We begin with a nanobody modelled against its target, a cyclophilin-like domain-containing protein from Pseudomonadota, and ask of each mutation what it might do. Every structure and every verdict here is a prediction model's opinion of the interface; none is a laboratory measurement.

Target sequence: MPIPIQITAGQTVLNAVLNDTTTARALAARLPMTVEGQRAEFDYCCIARTALETNPAELQDGWTNGDLLYGGGWFAILFAGQEQSKSYRDQMIVGHLEKGELARVRALGANESFTLSLR
Starting nanobody: QVQLVESGGRLVQTGGSLRLSCAASGDTSSISIMGWFRQAPGKEREFVAAIMWSLDSMYYADSVAGRFTISRDNAKNTVALQMNSLKPEDTAIYYCAAHSPNSPPGRFRYWGQGTQVTVSS

Backbone model:
């Protein structure tokens, strides 16, 4: 079952869903959570303070713009780069932004504090 | 191209203290985050601590918060990890890691070779 969440950055509230992976379920159990994101070329990359369990069978190569990632020490909001992404192996995609939210993420600033919460 | 070299890992007793150091060399001007990960035998590598340059902020895994302190010396491109109140479960290979805004998503781009920390009872 998808798990609806919100990602709040200042006054911007983004709707997203977590998927049914082992890692996404573990993440949902720890919400609400606040992470500090630095804007990079393809994502907001946020230090993930807690390792979450990962099922290797649920890893995927690459991403689609709008995907959420949790792994390797990161939580990331992936807003670009899907065309180049296939060479990035073994990504733990845990969710995706809802329609219309990608443009709102792309409009955010260089450093953002993101609070993830259940809806 | 960035190279990271850790030092300071050794055997210590439970309750003891240890200071790890990581020196960065090469093209270090693009580094935005430096930190520490660790890997115990049979376990996945896990986050320990990091410093984010732009925010001048420090982050700690829950398991080490209050016991470990990360610090930096900009003049030397060096980060240190002060580890106090050590426990046997802190036994691991400790890796220095660094990230730049142009790194691949979901990865620290640069890694050191690791330094072994062993905490005996």
């Amino acid at each position: 079952m998808p798990i609806p969440i919100q990602i709040t950055a200042g006054q911007t509230v983004l709707n997203a869903v977590l998927n049914d992976t082992t890692t996404a379920r573990a993440l949902a159990a720890r919400l609400p959570m606040t992470v500090e994101g630095q804007r990079a070329e393809f994502d907001y990359c946020c230090i993930a303070r807690t390792a979450l369990e990962t099922n290797p069978a649920e890893l995927q190569d690459g991403w689609t713009n709008g995907d959420l990632l949790y792994g390797g020490g990161w939580f990331a909001i992936l807003f670009a780069g899907q065309e180049q992404s296939k060479s990035y192996r073994d990504q733990m995609i845990v969710g995706h932004l809802e329609k219309g939210e990608l443009a709102r993420v792309r409009a955010l600033g260089a450093n953002e504090s993101f609070t993830l919460s259940l809806r | 191209q960035v190279q990271l070299v850790e030092s300071g890992g050794r055997l210590v007793q439970t309750g003891g203290s240890l200071r790890l150091s990581c020196a960065a060399s090469g093209d270090t001007s693009s580094i935005s985050i430096m930190g520490w990960f660790r890997q115990a035998p049979g376990k996945e590598r896990e986050f320990v601590a990091a410093i984010m340059w732009s925010l001048d902020s420090m982050y700690y895994a829950d398991s080490v918060a209050g016991r470990f302190t990360i610090s930096r010396d900009n003049a030397k491109n060096t980060v240190a990890l002060q580890m106090n109140s050590l426990k046997p479960e802190d036994t691991a290979i400790y890796y220095c890691a660094a990230h730049s805004p142009n790194s691949p998503p979901g990865r620290f781009r640069y890694w050191g070779q690791g330094t072994q920390v062993t905490v005996s009872s």

Residues are numbered sequentially along each chain. How does the starting design sit? In the model, its three CDR loops and some framework residues cover a largely stranded face of the target. In CDR1, binder S32 hydrogen-bonds to target Q38 and I33 packs on I47 and W74. In CDR2, M52 and Y59 pack on I47, Y59 also reaches E36, S54 hydrogen-bonds to Q38, and L55 lies against N111. In CDR3, H99 and F108 meet W74, while P105 fills a pocket formed by F42, D43, W63, L78 and Y88. R107 makes a backbone hydrogen bond to W74, and its side chain bonds to the backbone of R89. Framework residues F37, F47 and D62 add contacts at the edge, D62 through a salt bridge with R30.

Q: Trial 1 makes M52V/S54R in CDR2 and F108D in CDR3. What becomes of the interface?

A: It is a poorer predicted binder, so the starting design remains the running best. The model can't place the variant with confidence. At stake are M52's packing on I47, S54's bond to Q38 and F108's packing on W74. Trading an aromatic ring for a negative charge beside W74 probably hurts, though the three changes aren't separated.

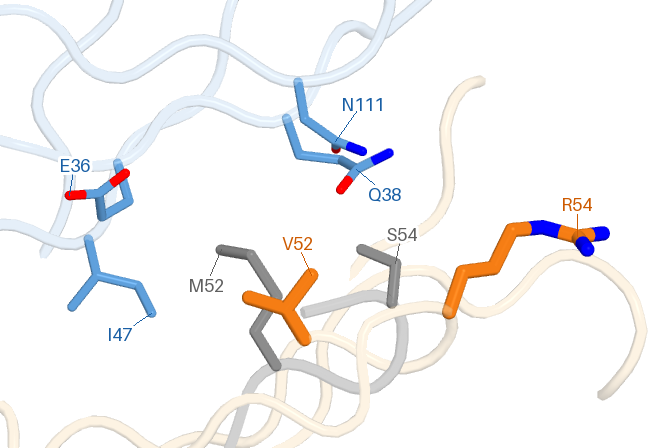
Close-up of M52V and S54R in trial 1, old side chains gray, new ones orange, and target residues E36, Q38, I47 and N111 blue. Here and below, any dashes link polar atoms that lie close in one sampled model; the text counts only contacts that most of the models share.

Q: Trial 2 takes one residue from each CDR: S32I, Y59D and R107D. Does the nanobody hold on?

A: The model predicts a loss, and the running best stands. No reliable placement emerges. The original S32 bonds to Q38, Y59 packs on E36 and I47, and R107 holds W74 and R89. Y59D puts a negative charge near the target's own acidic E36, a likely handicap, but the blame can't be divided.

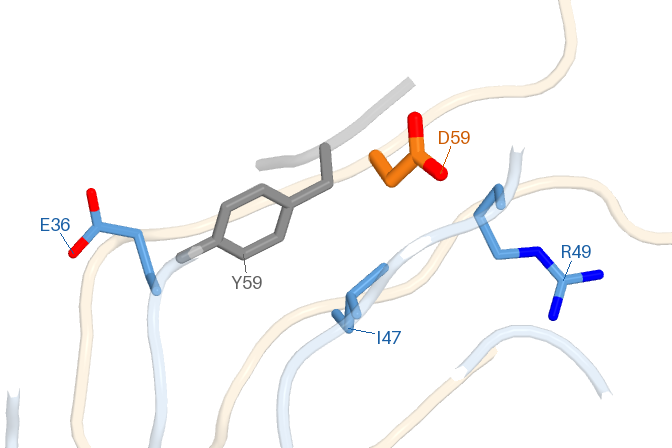
Close-up of Y59D, with target residues E36, I47 and R49.

Q: In trial 3 the same leucine goes into two loops, Y59L in CDR2 and R107L in CDR3. What does that do?

A: The pair scores below the running best, which is kept. Its pose is too uncertain to read new contacts from. Leucine's side chain can't hydrogen-bond, so R107L presumably gives up the side-chain bond to the backbone of R89. Y59L also removes an aromatic ring that rests on E36 and I47.

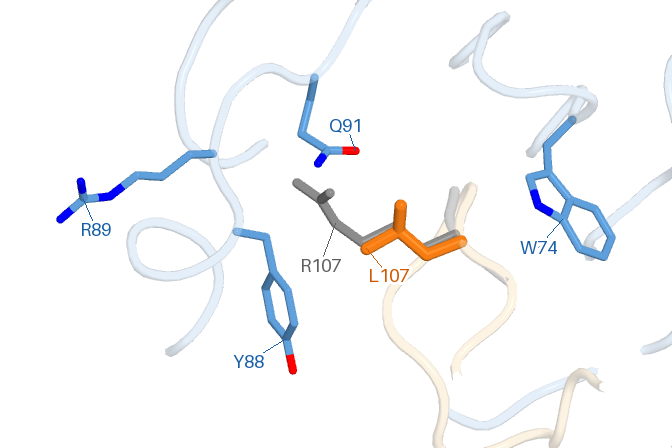
Close-up of R107L, with target residues W74, Y88, R89 and Q91.

Q: Trial 4 combines S32A in CDR1 with P101A and R107K in CDR3. Is a lysine as good as an arginine here?

A: This trio underperforms the running best in silico, and nothing is carried forward. Again the model settles on no trustworthy arrangement. S32A removes the hydroxyl that bonds to Q38; P101 only grazes A40 and E41 to begin with. R107K keeps the positive charge, so charge alone may not be enough at 107, but the companions cloud that reading.

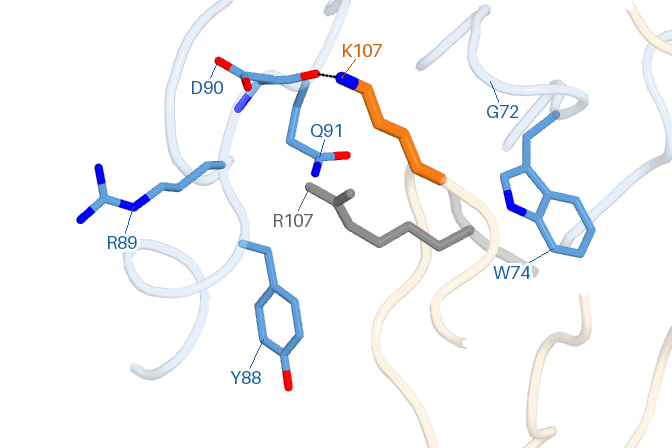
Close-up of R107K, with target residues including W74, Y88, R89 and Q91.

Q: Trial 5 makes M52R in CDR2 and H99W/F108W in CDR3. How do an arginine and two tryptophans fare?

A: They give a better predicted binder, and all three mutations enter the running best. W99 keeps H99's contacts with C45 and W74 and extends to Q38 and A40. W108 still packs on W74 and adds a side-chain bond to the backbone of G72. R52 swaps packing on I47 for a bond to the backbone of E36, while S54 loses its bond to Q38. The larger aromatic surfaces plausibly help, though the three arrive together.

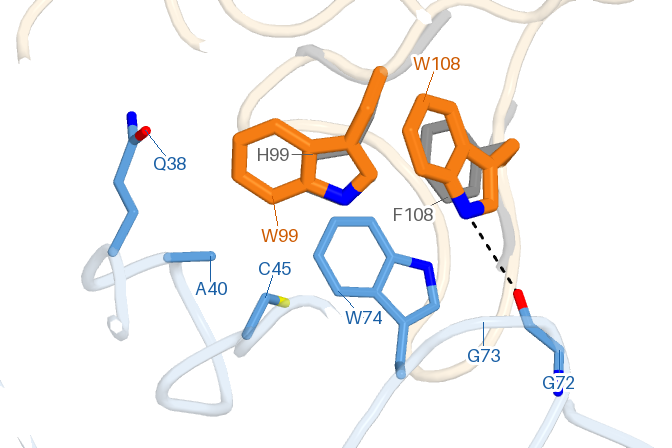
Close-up of H99W and F108W, with target residues Q38, A40, C45, G72, G73 and W74.

Q: Trial 6 stays in CDR3 with P105H/R107Q. Can polar side chains serve in both places?

A: Together they score below the running best, which is unchanged. P105 had packed on F42, D43, W63, L78 and Y88; H105 keeps W63 and Y88 and hydrogen-bonds to D43 and Q91. Q107, however, merely grazes W74, and R107's bonds to W74 and R89 are gone. The lost bonds may outweigh the new ones.

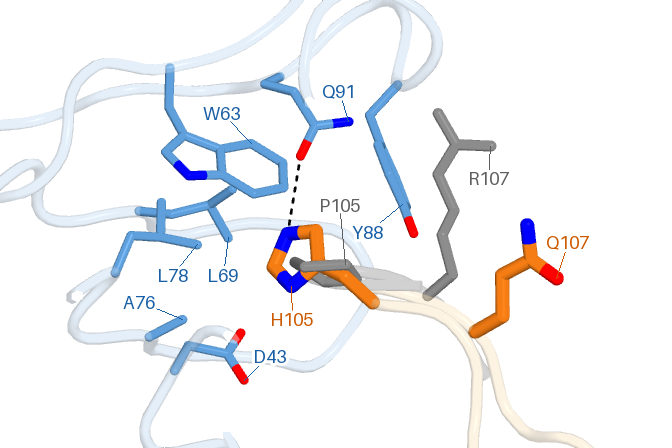
Close-up of P105H and R107Q, with target residues including D43, W63, L78, Y88 and Q91.

Q: Trial 7 brings S32G in CDR1 and G106I/R107K in CDR3. What does a bulkier neighbor do beside 107?

A: The prediction is a loss, and the running best holds. I106 gains packing on L69 and Q91 and a backbone bond to W74, where G106 had only light contact. K107 loses both of R107's bonds, a likely cost that the isoleucine doesn't repay. Position 32 has little contact before or after.

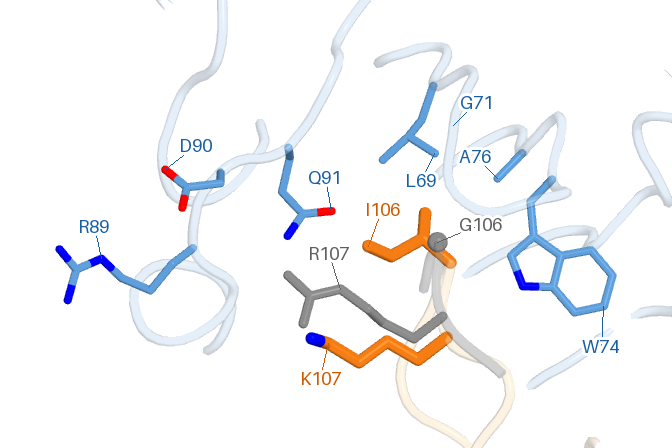
Close-up of G106I and R107K, with target residues including L69, W74, R89 and Q91.

Q: Trial 8 tries W53L in CDR2 and R107Q in CDR3. Does either matter?

A: Predicted binding is about level, so the mutations aren't adopted. Residue 53 has no steady target contact as tryptophan or leucine, which fits its small effect. Q107 gives up the bond to R89 but keeps the backbone bond to W74, so glutamine looks tolerable here.

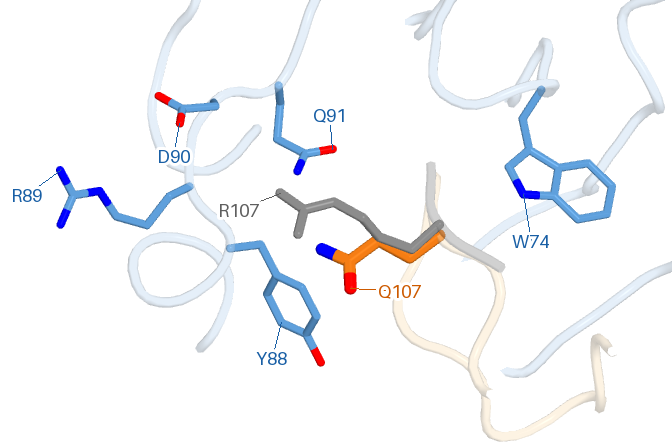
Close-up of R107Q, with target residues W74, Y88, R89, D90 and Q91.

Q: Trial 9 pairs I33N in CDR1 with P105H in CDR3. Where does that leave the complex?

A: Far below the running best in silico, which stays put. The model loses confidence in the whole arrangement. I33's packing on I47 and W74 and P105's broad pocket contacts are both in play, and the contacts don't show which change does the damage.

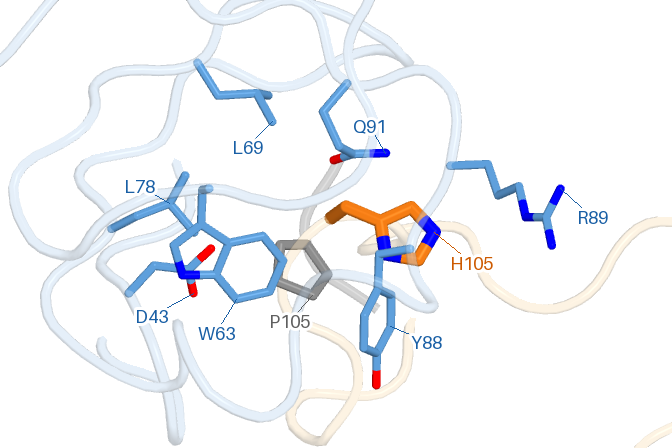
Close-up of P105H, with target residues including D43, W63, L78, Y88 and Q91.

Q: Trial 10 makes S32N in CDR1 and P101L/R107H in CDR3. Do new polar groups find partners?

A: They do, yet this is a poorer predicted binder and is set aside. N32 bonds to Q38 and H107 to Q91, while L101 touches the target only lightly. Against that, R107's bonds to W74 and R89 disappear and W99 no longer packs on Q38. Gaining a bond seems not to make up for losing established contacts.

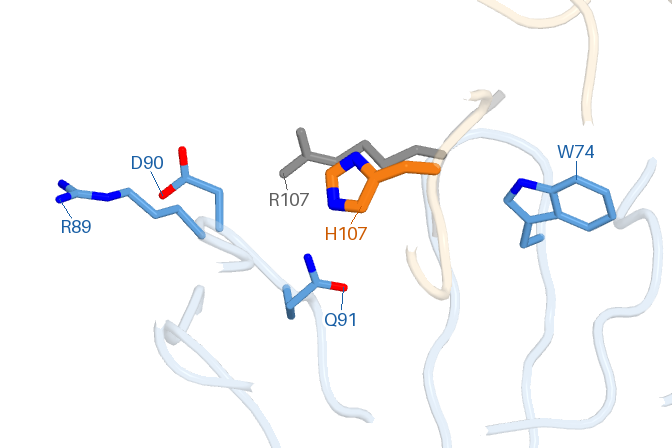
Close-up of R107H, with target residues W74, R89, D90 and Q91.

Q: Trial 11 changes three CDR3 residues: W99Y, R107E and W108G. How much does the loop depend on them?

A: Heavily, it seems: the predicted loss is large, and the running best remains. No dependable pose survives. W108G strips away the side chain that packs on W74 and bonds to the backbone of G72, a probable contributor. W99Y and R107E alter two further contact points, so the shares stay unknown.

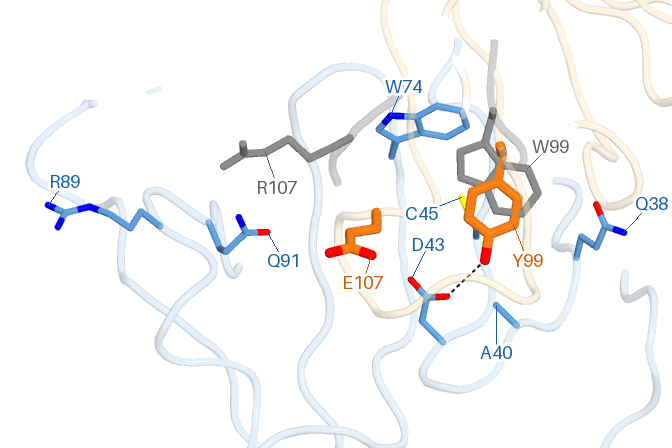
Close-up of W99Y and R107E, with target residues including Q38, C45, W74, R89 and Q91.

Q: Trial 12 makes Y59L in CDR2 and P101I/G106I in CDR3. Will added greasy bulk help?

A: The variant falls far short of the running best in prediction and is dropped. Its placement is unreliable. Y59 had packed on E36, I47 and R49, and leucine lacks its aromatic ring, a plausible part of the loss. P101 and G106 had only light contacts.

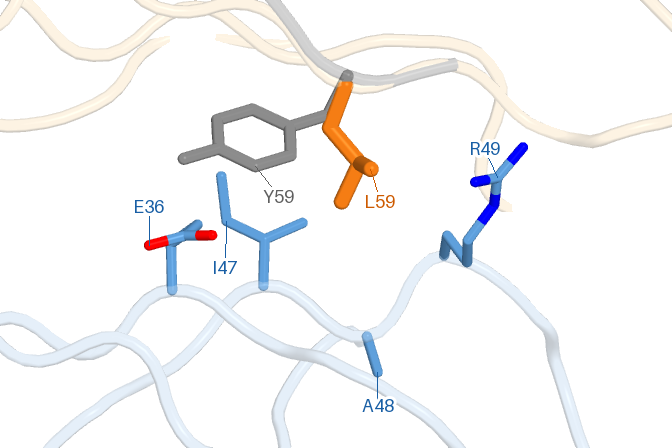
Close-up of Y59L, with target residues E36, I47, A48 and R49.

Q: Trial 13 makes R52H in CDR2 and W99L in CDR3. Can smaller side chains do these jobs?

A: Not in this pairing: it is a much poorer predicted binder, and the running best is retained. The model offers no firm pose. W99 had covered Q38, A40, C45 and W74, and leucine is smaller and not aromatic, which likely matters. R52's bond to the backbone of E36 is also at risk.

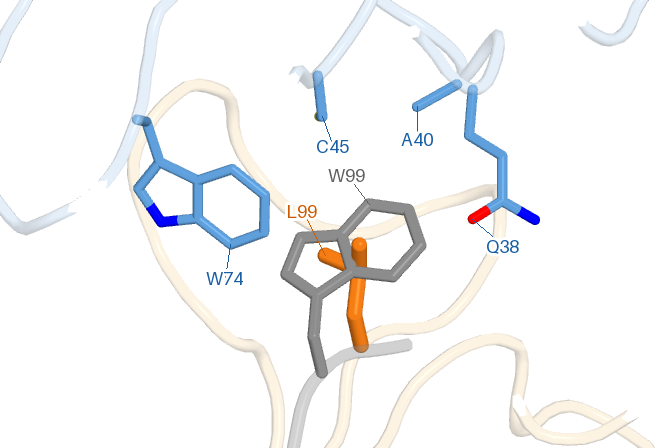
Close-up of W99L, with target residues Q38, A40, C45 and W74.

Q: Trial 14 places S54D/L55F side by side in CDR2. Does a charge next to a ring change the outcome?

A: Hardly: the variant scores about even with the running best and isn't carried forward. F55 packs on N111, which L55 had only grazed, and R52 gains a bond to N111. D54 keeps just a slight touch on Q38. These modest gains bring no clear predicted benefit.

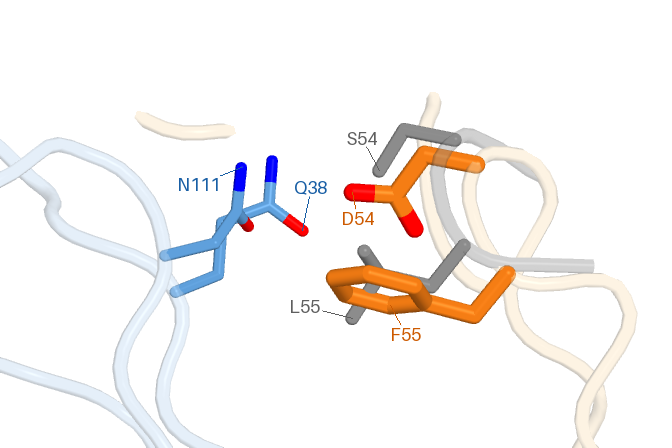
Close-up of S54D and L55F, with target residues Q38 and N111.

Q: Trial 15 makes R52G in CDR2 and W99F/P101L in CDR3. Is any aromatic ring good enough at 99?

A: The trio underperforms in silico, so the running best stays. F99 still packs on C45 and W74 but loses Q38 and A40, perhaps because its ring is smaller than tryptophan's. G52 has no side chain to bond with E36, and R107 loses its backbone bond to W74. L101 does pack on A40, without rescuing the result.

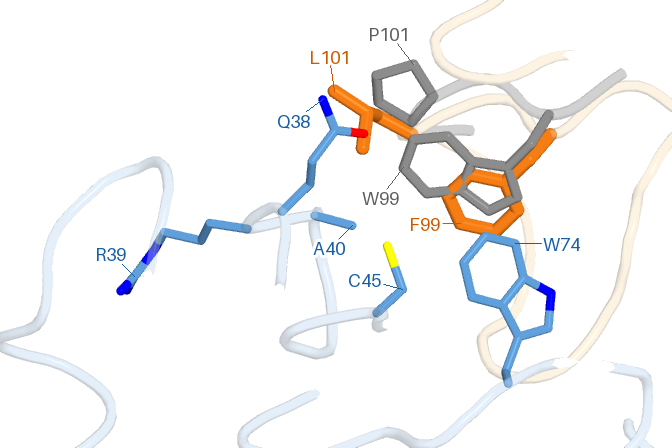
Close-up of W99F and P101L, with target residues Q38, R39, A40, C45 and W74.

Q: Trial 16 puts small hydroxyl side chains in two loops, I33T in CDR1 and R52S in CDR2. What do they find?

A: A large predicted gain, and both mutations join the running best. T33 gives up packing on I47 and W74, and S52 gives up the bond to E36, but each now hydrogen-bonds to Q38. S54 regains its Q38 bond and adds a backbone bond to N111, while L55 packs on E36. Small polar groups seem to suit polar Q38, though the pair isn't tested apart.

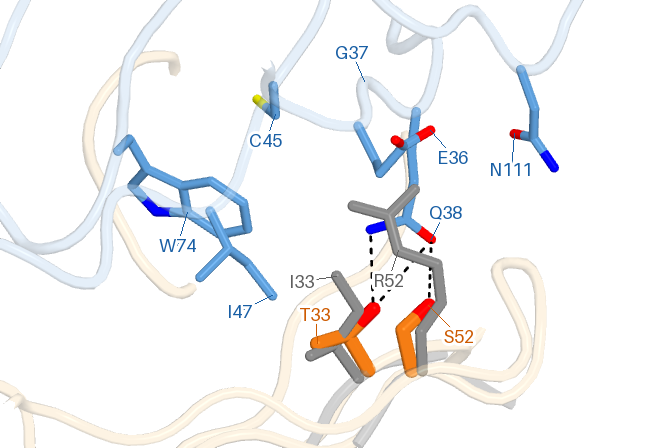
Close-up of I33T and R52S, with target residues including E36, Q38, I47, W74 and N111.

Q: Trial 17 rewrites three neighbors in CDR3: P104N, P105L and G106Y. Does the pocket accept them?

A: The model's answer is a steep loss, and the running best is untouched. It can't settle the variant's pose. P104 had packed on Y88 and P105 on F42, D43, W63 and L78, with a backbone bond to Q91. Tyrosine is far bulkier than the glycine it replaces, which may crowd the site, but the three effects can't be separated.

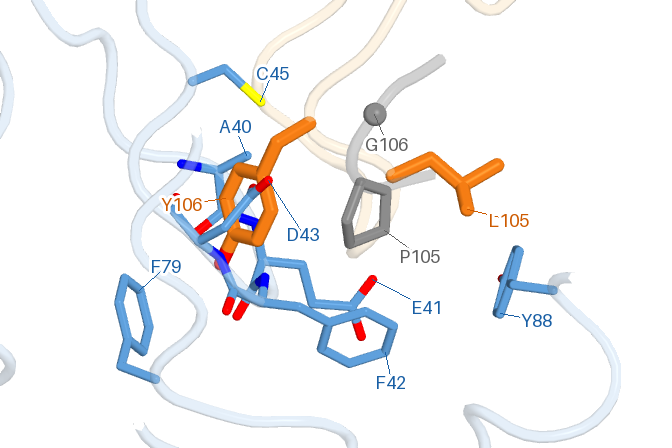
P105L and G106Y laid onto the earlier design's pose, with target residues including E41, F42, D43, C45 and Y88.

Q: Trial 18 makes P105H/G106A/R107Q, again in CDR3. How does this run of three compare?

A: It outperforms the running best in silico, and all three mutations are kept. H105 bonds to D43 and Q91 and packs on W63 and Y88. A106 packs on C45 and W74 and makes a backbone bond to D43. Q107 loses R107's bonds but packs on Y88. Nearby, P104 gains contacts with E41 and F42, and D62 recovers its salt bridge with R30. P105H/R107Q lost in trial 6, so the small methyl of A106 may help, but residues 33 and 52 have changed since then too.

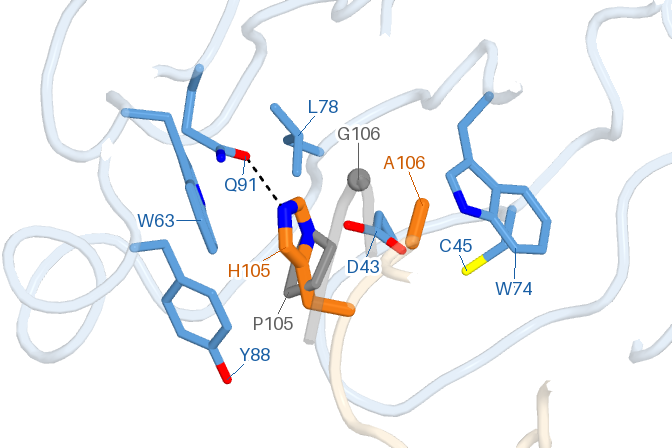
Close-up of P105H and G106A, with target residues including D43, C45, W63, W74, Y88 and Q91.

Q: Trial 19 makes S54R/L55A in CDR2 and W99Q in CDR3. What happens when all three contacts change?

A: The variant scores far below the running best, which is kept. Confidence in the pose collapses. S54 had bonded to Q38, L55 had packed on E36, Q38 and N111, and W99 on Q38, C45 and W74. Alanine and glutamine offer less nonpolar surface than the residues they replace, a likely part of the loss.

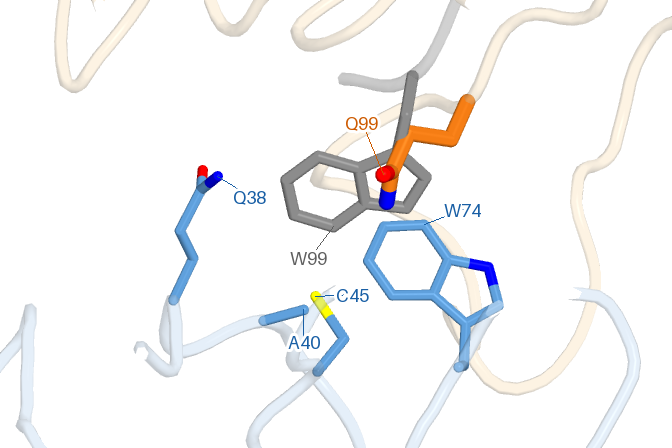
Close-up of W99Q, with target residues Q38, A40, C45 and W74.

The overall best is therefore the design from trial 18, predicted to be a far better binder than the start. It carries I33T, M52S, H99W, P105H, G106A, R107Q and F108W, and the model is confident of its interface.

Final nanobody: QVQLVESGGRLVQTGGSLRLSCAASGDTSSISTMGWFRQAPGKEREFVAAISWSLDSMYYADSVAGRFTISRDNAKNTVALQMNSLKPEDTAIYYCAAWSPNSPHAQWRYWGQGTQVTVSS

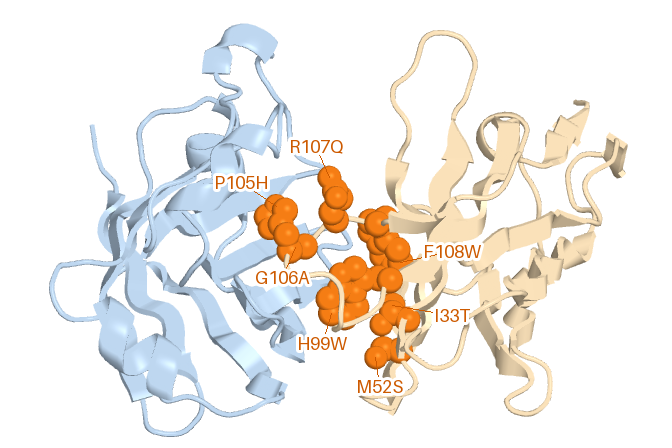
The whole final complex, target pale blue and binder pale orange, with side chains that differ from the start as orange spheres.

So what does this target want from a binder? The predictions favor small hydroxyl side chains around target Q38: S32, T33, S52 and S54 all bond to it in the final model. Arginine at 54 appears only in losing sets, while aspartate there, paired with L55F, is roughly neutral. At 55, a sizeable nonpolar side chain seems useful; alanine appears only in a large loss.

Around C45 and W74, they favor broad aromatics: tryptophan at 99 and 108. Every replacement of W99 falls in a losing set, as do aspartate and glycine at 108. Tyrosine at 59 also looks worth keeping, since both aspartate and leucine accompany losses.

The pocket near D43, W63, Y88 and Q91 accepts histidine at 105, but only in one combination, with alanine at 106 and glutamine at 107. Isoleucine and tyrosine at 106 appear only in losses, so bulk there is a risk. At 107, glutamine is the one replacement seen without a loss, and even it depends on its company. Most of these mutations were tried in groups, so each lesson is a lead to test one change at a time, and whether any of these designs truly binds remains unknown.